Researcher: The target is a DUF3060 domain-containing protein from Pseudoleptotrichia goodfellowii.

Target sequence: MFPTVISILMHKIRKQKTAVKKAKSTKGKKIVINGASITKTVTLNGESLEITGASNHITVKGNVSSLTVNGADNTVTLDSVSSINVYGTSNKIYYKTAPSKSGKPSISVTGADSTVSKR

Starting binder: SLEIFKKAIKKFKSSKGFSPRQKEIAERYEREVDAFLSEPVTPEEETELIQYFISRALGRKIPLPQ

Predicted starting complex, target first:
């Protein structure tokens, strides 16, 4: 009898969760949004933002240090951002500016059909 | 619950840029997730499941907290 992939992963995650809890005090300013089909506006002042899920529409006001998107069909609109990391498929990220001399953030896109565009 | 995870799997499966192998991985997870939809899973645990799934589908390890 073979356990399912998800049951194996849940067991592994729950074991790692105990270790992460002990190390949590070293983690800094990071805002996390987990969702499906939500629409939300948040205001950040130098924090990092992680969005995980599907079909979310997130508007971010203010200054974002690092954006990470994990999932599918998410749309994120930003003002100022230093770093953008996108994992998954069909995610659309828009930004206005960055604090660098070029006005462009560091951008990493992994997967398919995801885009990062300046507005 | 794993509703967000299930929705993410479905969107991955419909993606144009993925190979037949990547779609097969998504189909395997899709078959299994229904058995766990009522499992009491925290949002953090669901995020980690989505990240593990993306890593396996893309053939890359995504940085995750220890």
């Amino acid at each position: 009898m073979f356990p399912t992939v998800i049951s194996i992963l849940m067991h592994k995650i729950r074991k790692q969760k105990t270790a992460v809890k002990k190390a949590k005090s070293t983690k800094g300013k990071k805002i996390v949004i987990n969702g499906a089909s939500i629409t939300k506006t948040v205001t950040l002042n130098g924090e990092s933002l992680e969005i995980t899920g599907a079909s979310n529409h997130i508007t971010v006001k203010g200054n974002v240090s690092s954006l990470t998107v994990n999932g599918a069909d998410n749309t994120v609109t930003l003002d100022s951002v230093s770093s953008i990391n996108v994992y998954g498929t069909s995610n659309k990220i828009y930004y206005k500016t960055a604090p660098s001399k070029s006005g462009k953030p560091s951008i990493s896109v992994t997967g398919a059909d995801s885009t990062v565009s300046k507005r | 619950s794993l509703e967000i995870f299930k929705k993410a799997i479905k969107k991955f499966k419909s993606s144009k840029g993925f190979s037949p192998r990547q779609k097969e991985i998504a189909e395997r997870y899709e078959r299994e997730v229904d058995a766990f939809l009522s499992e009491p899973v925290t949002p953090e645990e669901e995020t980690e499941l989505i990240q593990y799934f993306i890593s396996r589908a893309l053939g890359r390890k995504i940085p995750l907290p220890q």

All structures and binding effects here are computed predictions, not measurements.

Would changing the binder by K16L/L49F leave binding unaffected?

Modeller: No, predicted binding drops sharply, with no reliable placement of the binder. Loop residue K16 only grazes target D113, but L49, in helix 3, nestles against target L9, M10 and I13. Phenylalanine may crowd that patch, though the changes aren't separated.

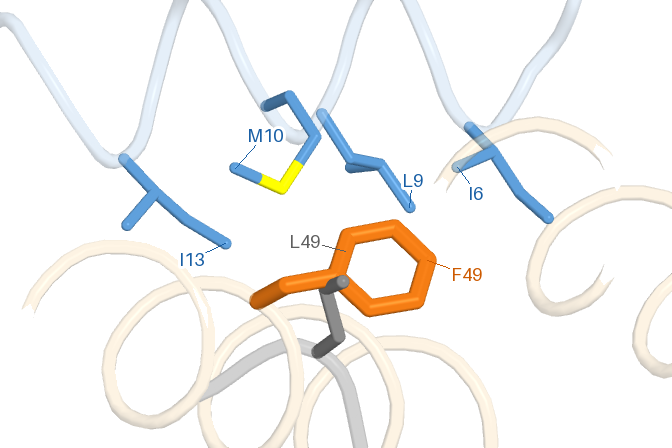
L49F, overlaid on the earlier pose, near target I6, L9, M10 and I13, with old side chain gray, new orange and target blue. Dashes in these pictures mark polar contacts in a single prediction; the text counts only contacts that most of the models share.

Researcher: Would A8V/F36L/P43D bind any differently from the starting design?

Modeller: Yes, more strongly in the prediction, so this becomes the working design. In helix 1, the larger V8 reaches target G53. Loop residue L36 keeps target I6 but releases S7, and D43, in helix 3, gains a backbone hydrogen bond to target N34. Any of these could contribute.

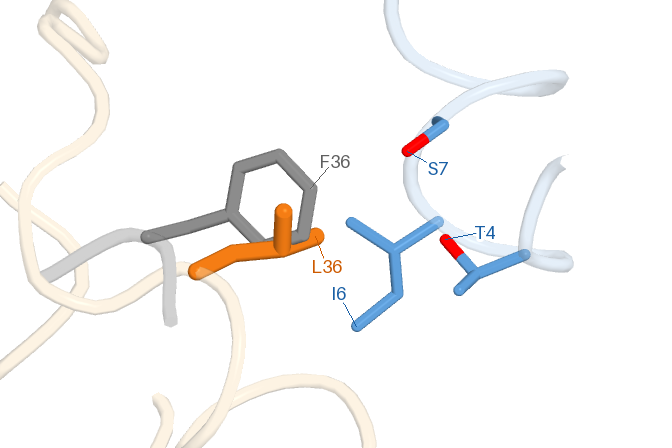
F36L beside target T4, I6 and S7.

Researcher: Does E39D/E48L help or hurt?

Modeller: It is predicted to help, and both changes stay. Loop residue E39 has no lasting contact in the working design, whereas the shorter D39 forms a salt bridge with target R14. In helix 3, L48 touches target I13 as glutamate did, plausibly a better match for that hydrophobic side chain.

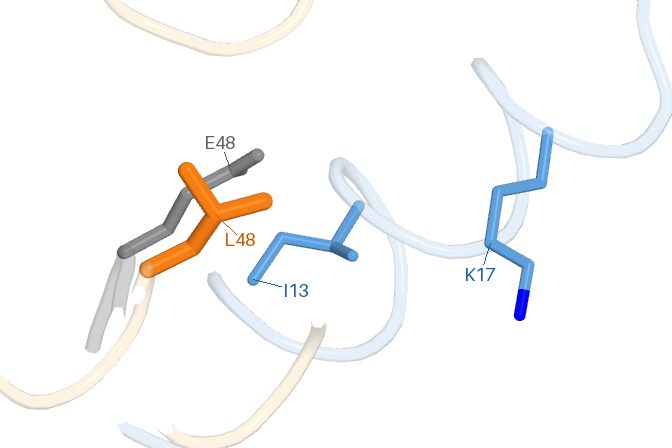
E48L beside target I13 and K17.

Researcher: Does K11H/D39E make the binder stickier?

Modeller: No, it is modelled as less sticky, so we keep neither. In helix 1, histidine gains a hydrogen bond to target S55 but loses lysine's salt bridge with target D73. E39 gives up the bridge to target R14. Losing those charge pairs probably outweighs the gain.

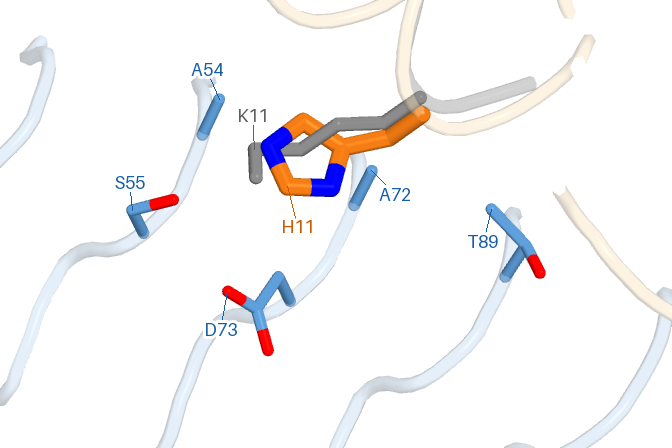
K11H among target A54, S55, A72, D73 and T89.

Researcher: Is it true that Y29L/L49I leaves binding unaffected?

Modeller: No, computed binding drops, and the working design stands. Y29, in helix 2, rests against target V5 and I6, a contact leucine doesn't sustain. L49 spans target I6, M10 and I13, while isoleucine holds only M10. Hydrophobic character alone seems insufficient without the right reach and shape.

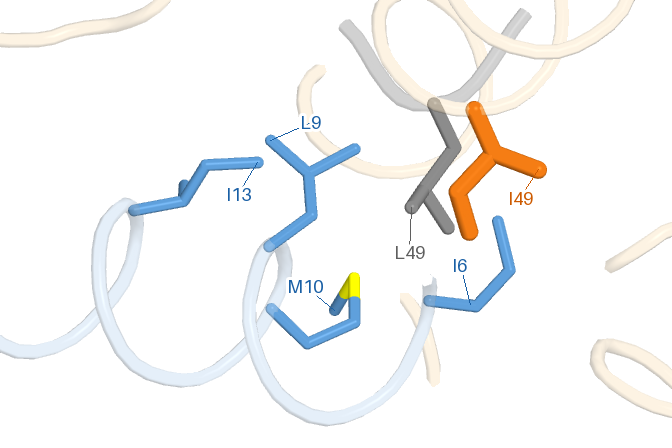
L49I beside target I6, L9, M10 and I13.

Researcher: Would T42Y/Q66H bind any differently?

Modeller: Yes, far more weakly by prediction, with no dependable bound arrangement, so both are dropped. Loop residue T42 just brushes target K17, and terminal Q66 brushes target Q16. Such faint contacts don't explain the loss.

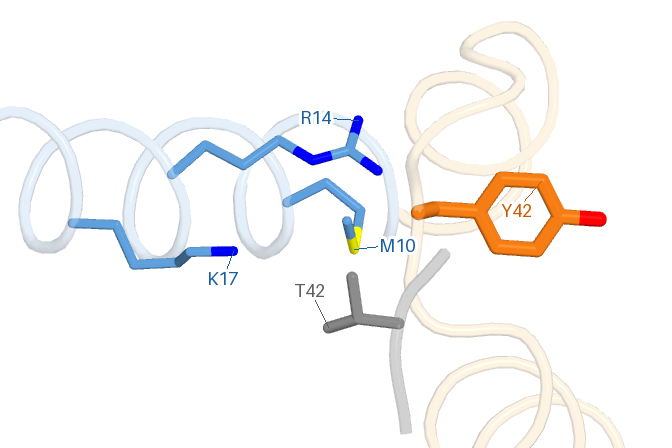
T42Y, overlaid on the earlier pose, near target M10, R14 and K17.

Researcher: Does V8F/L49E/I54H help or hurt?

Modeller: It is expected to hurt badly, leaving the binder's position uncertain, and is discarded. V8 lies against target G53, where a ring may not fit. E49 would bring charge to the target's hydrophobic I6, M10 and I13. I54, in helix 3, leans on target N70 and Y87, and histidine is more polar. Each is a plausible cause.

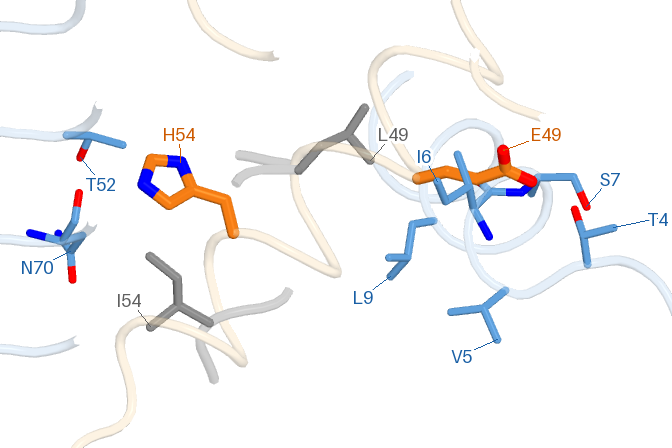
L49E and I54H, overlaid on the earlier pose, near target T4, V5, I6, S7, L9, T52 and N70.

Researcher: Does K16W/L58I make it stickier?

Modeller: No, less sticky in the prediction, so neither stays. Tryptophan only skims target D113, as lysine does. L58, in helix 3, covers target Y87, T110 and G111, but isoleucine retains only T110, perhaps because it branches nearer the backbone.

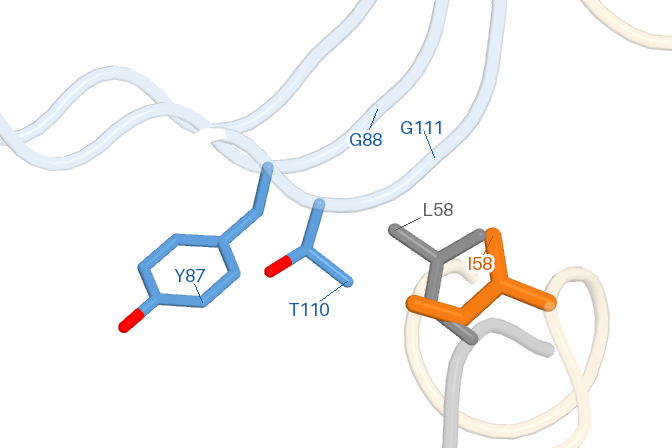
L58I beside target Y87, G88, T110 and G111.

Researcher: Would E32G/D39N/L58F leave binding unaffected?

Modeller: No, predicted binding falls, and we set it aside. E32, in helix 2, lies against target T4, V5 and I6 and hydrogen-bonds to the backbone of the latter two, which glycine's lack of a side chain rules out. Neutral N39 loses the bridge to target R14, and F58 keeps only target G111. All could cost something.

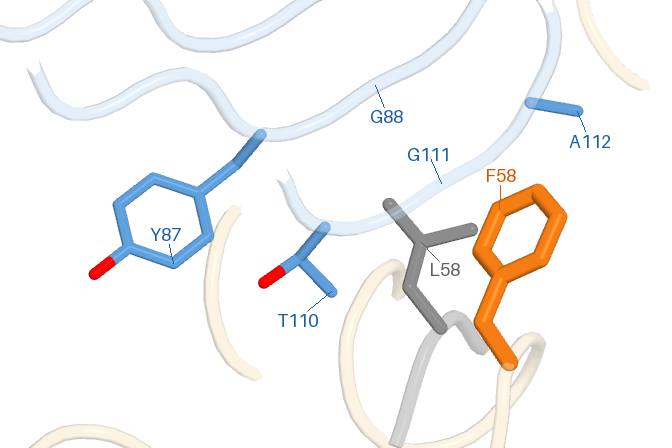
L58F beside target Y87, G88, T110, G111 and A112.

Researcher: Would F18Y/L64F bind differently from the working design?

Modeller: Yes, more strongly as modelled, and both carry forward. Loop residue Y18 preserves phenylalanine's contacts with target T89, G111 and A112, adding hydrogen bonds to T89 and the backbone of G88 and A112. A hydroxyl seems well suited to those polar groups. Near the binder's end, F64 reaches target L9 where leucine had no stable contact, so credit may be shared.

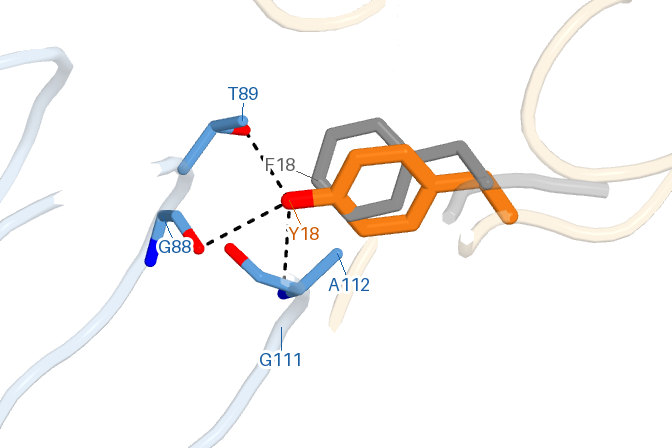
F18Y among target G88, T89, G111 and A112.

Researcher: Does R28Y/I50F help or hurt?

Modeller: It hurts greatly in the prediction, so both go. In helix 2, Y28 settles on target V5, which arginine scarcely meets. In helix 3, F50 extends beyond isoleucine's contact with target T52 to G53, N70 and G71. Binder I54 loses target N70, so the ring may displace a neighbor, but the contacts don't fully explain the drop.

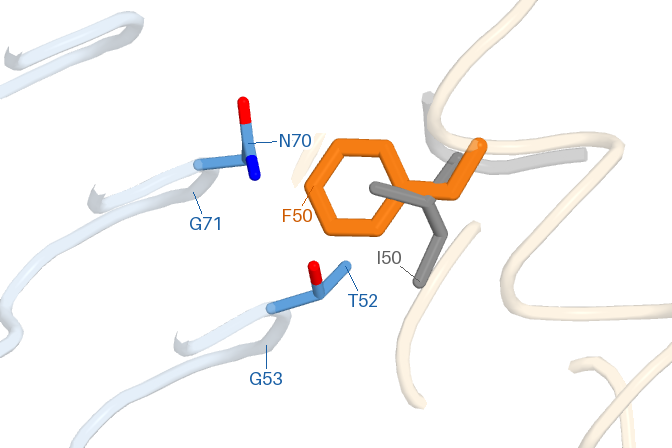
I50F beside target T52, G53, N70 and G71.

Researcher: Does S15Y/L58R make it stickier?

Modeller: No, far less sticky as computed, and we retain neither. Loop residue 15 trades serine's hydrogen bond to target D113 for packing against T89, A112 and D113. R58 hydrogen-bonds to the backbone of target G111 but loses T110. Binder Y18 also loses its bond to target G88, suggesting the bigger side chains disturb this corner.

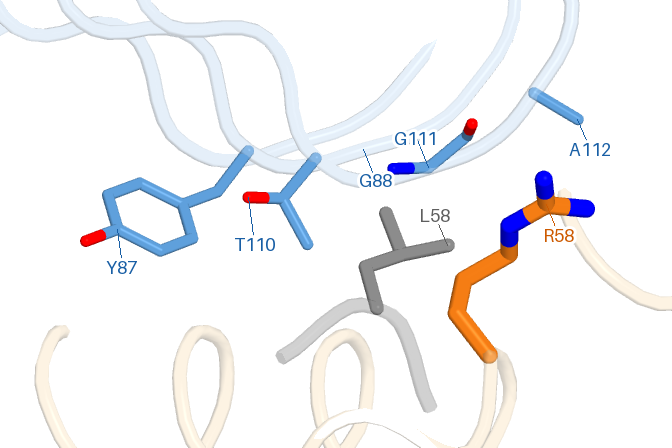
L58R beside target Y87, G88, T110, G111 and A112.

Researcher: Is it true that T47A leaves binding unaffected?

Modeller: No, predicted binding rises, and alanine stays. This helix 3 position touches target N34 and T52 either way. Nearby, binder Q51 loses its hydrogen bond to target E50 and comes against N70. A smaller side chain may let the helix seat better on the target's strands.

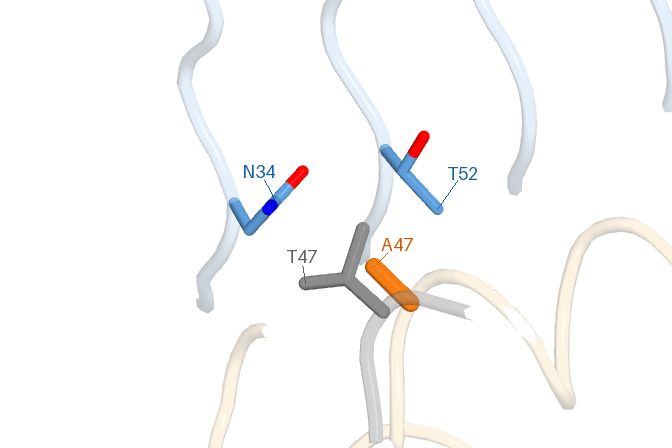
T47A beside target N34 and T52.

Researcher: Would K11L/S38N bind any differently?

Modeller: Yes, far more weakly by prediction, with no trustworthy complex, so the working design holds. Loop residue S38 has no persistent contact. K11 lies along target A72, D73 and T89, and leucine cannot replace its salt bridge with D73. As with histidine, losing that charge is a likely contributor.

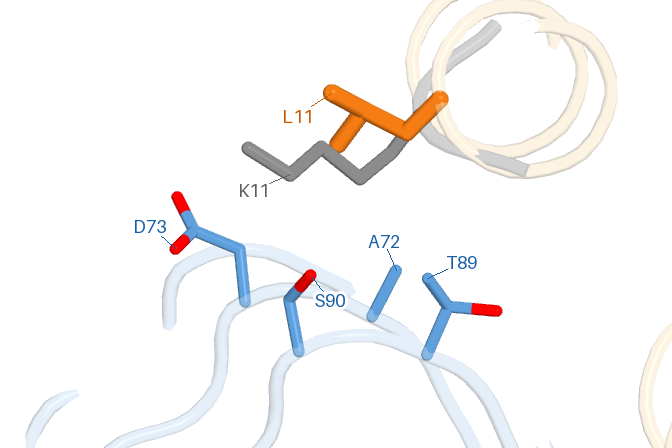
K11L near target A72, D73, T89 and S90.

Researcher: Does I4T/S55A/R60I help or hurt?

Modeller: It is expected to help, and all are kept. In helix 1, binder T4 retains target A36 and G53 but releases G35. Binder position 55 makes no regular contact either way, though alanine may stabilize helix 3. Loop residue I60 keeps arginine's contact with target Y87 and adds T110, perhaps fitting that uncharged surface better.

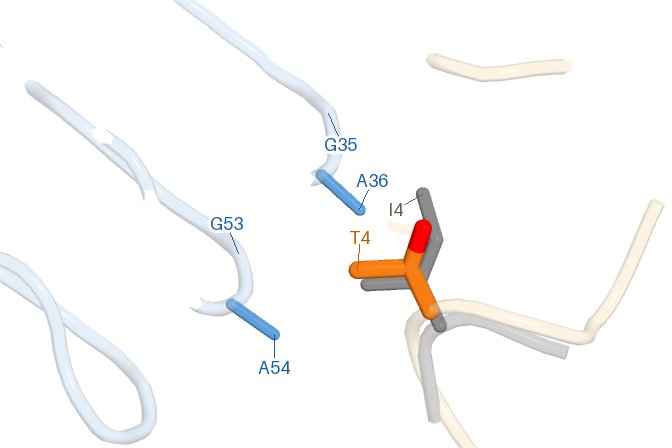
I4T beside target G35, A36, G53 and A54.

Researcher: Does Q51K make it stickier?

Modeller: No, it is predicted to be far less sticky, with no credible placement, so glutamine stays. Q51, in helix 3, hydrogen-bonds to target T52 and rests against N70. Lysine is longer, charged and unable to accept hydrogen bonds, which may spoil that fit despite the nearby acidic target E50.

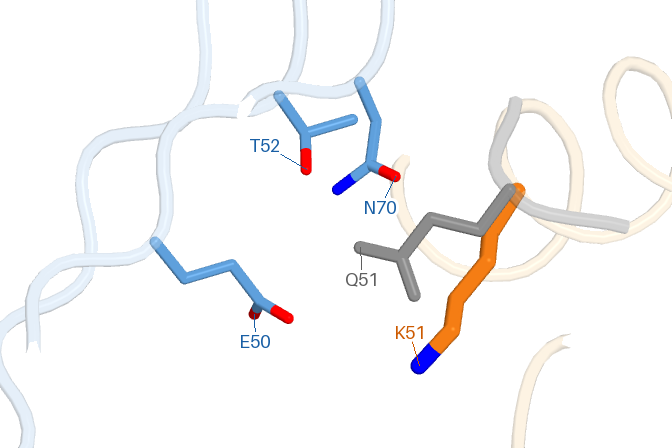
Q51K, overlaid on the earlier pose, near target E50, T52 and N70.

Researcher: Which design is best overall, and what does this target want?

Modeller: The working design after I4T/S55A/R60I, predicted to bind far better than the start, with a confidently modelled interface: SLETFKKVIKKFKSSKGYSPRQKEIAERYEREVDALLSDPVTDEEEALLIQYFIARALGIKIPFPQ

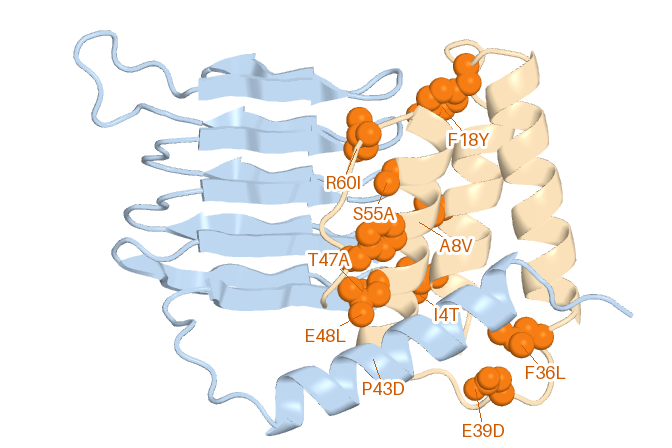
The final complex, target pale blue and binder pale orange, with side chains changed from the start as orange spheres.

Against the target helix bearing V5, I6, L9, M10 and I13, the predictions favor hydrophobic binder residues: leucines at 48 and 49, and tyrosines at 29 and 52. They favor binder E32 for hydrogen bonds to that helix's backbone, D39 and E45 opposite target R14, and K11 opposite target D73.

On the target's strands, they favor a small residue at binder position 47, a neutral amide at 51, and aliphatic I50, I54, L58 and I60. At the target's loops, they favor hydroxyls from binder S15 and Y18.

They disfavor breaking the salt bridges, putting lysine at 51, reshaping L49 or L58, and adding bulk at 15 or 50, even when it adds contacts. Only T47A and Q51K are isolated changes, so the other preferences are less certain.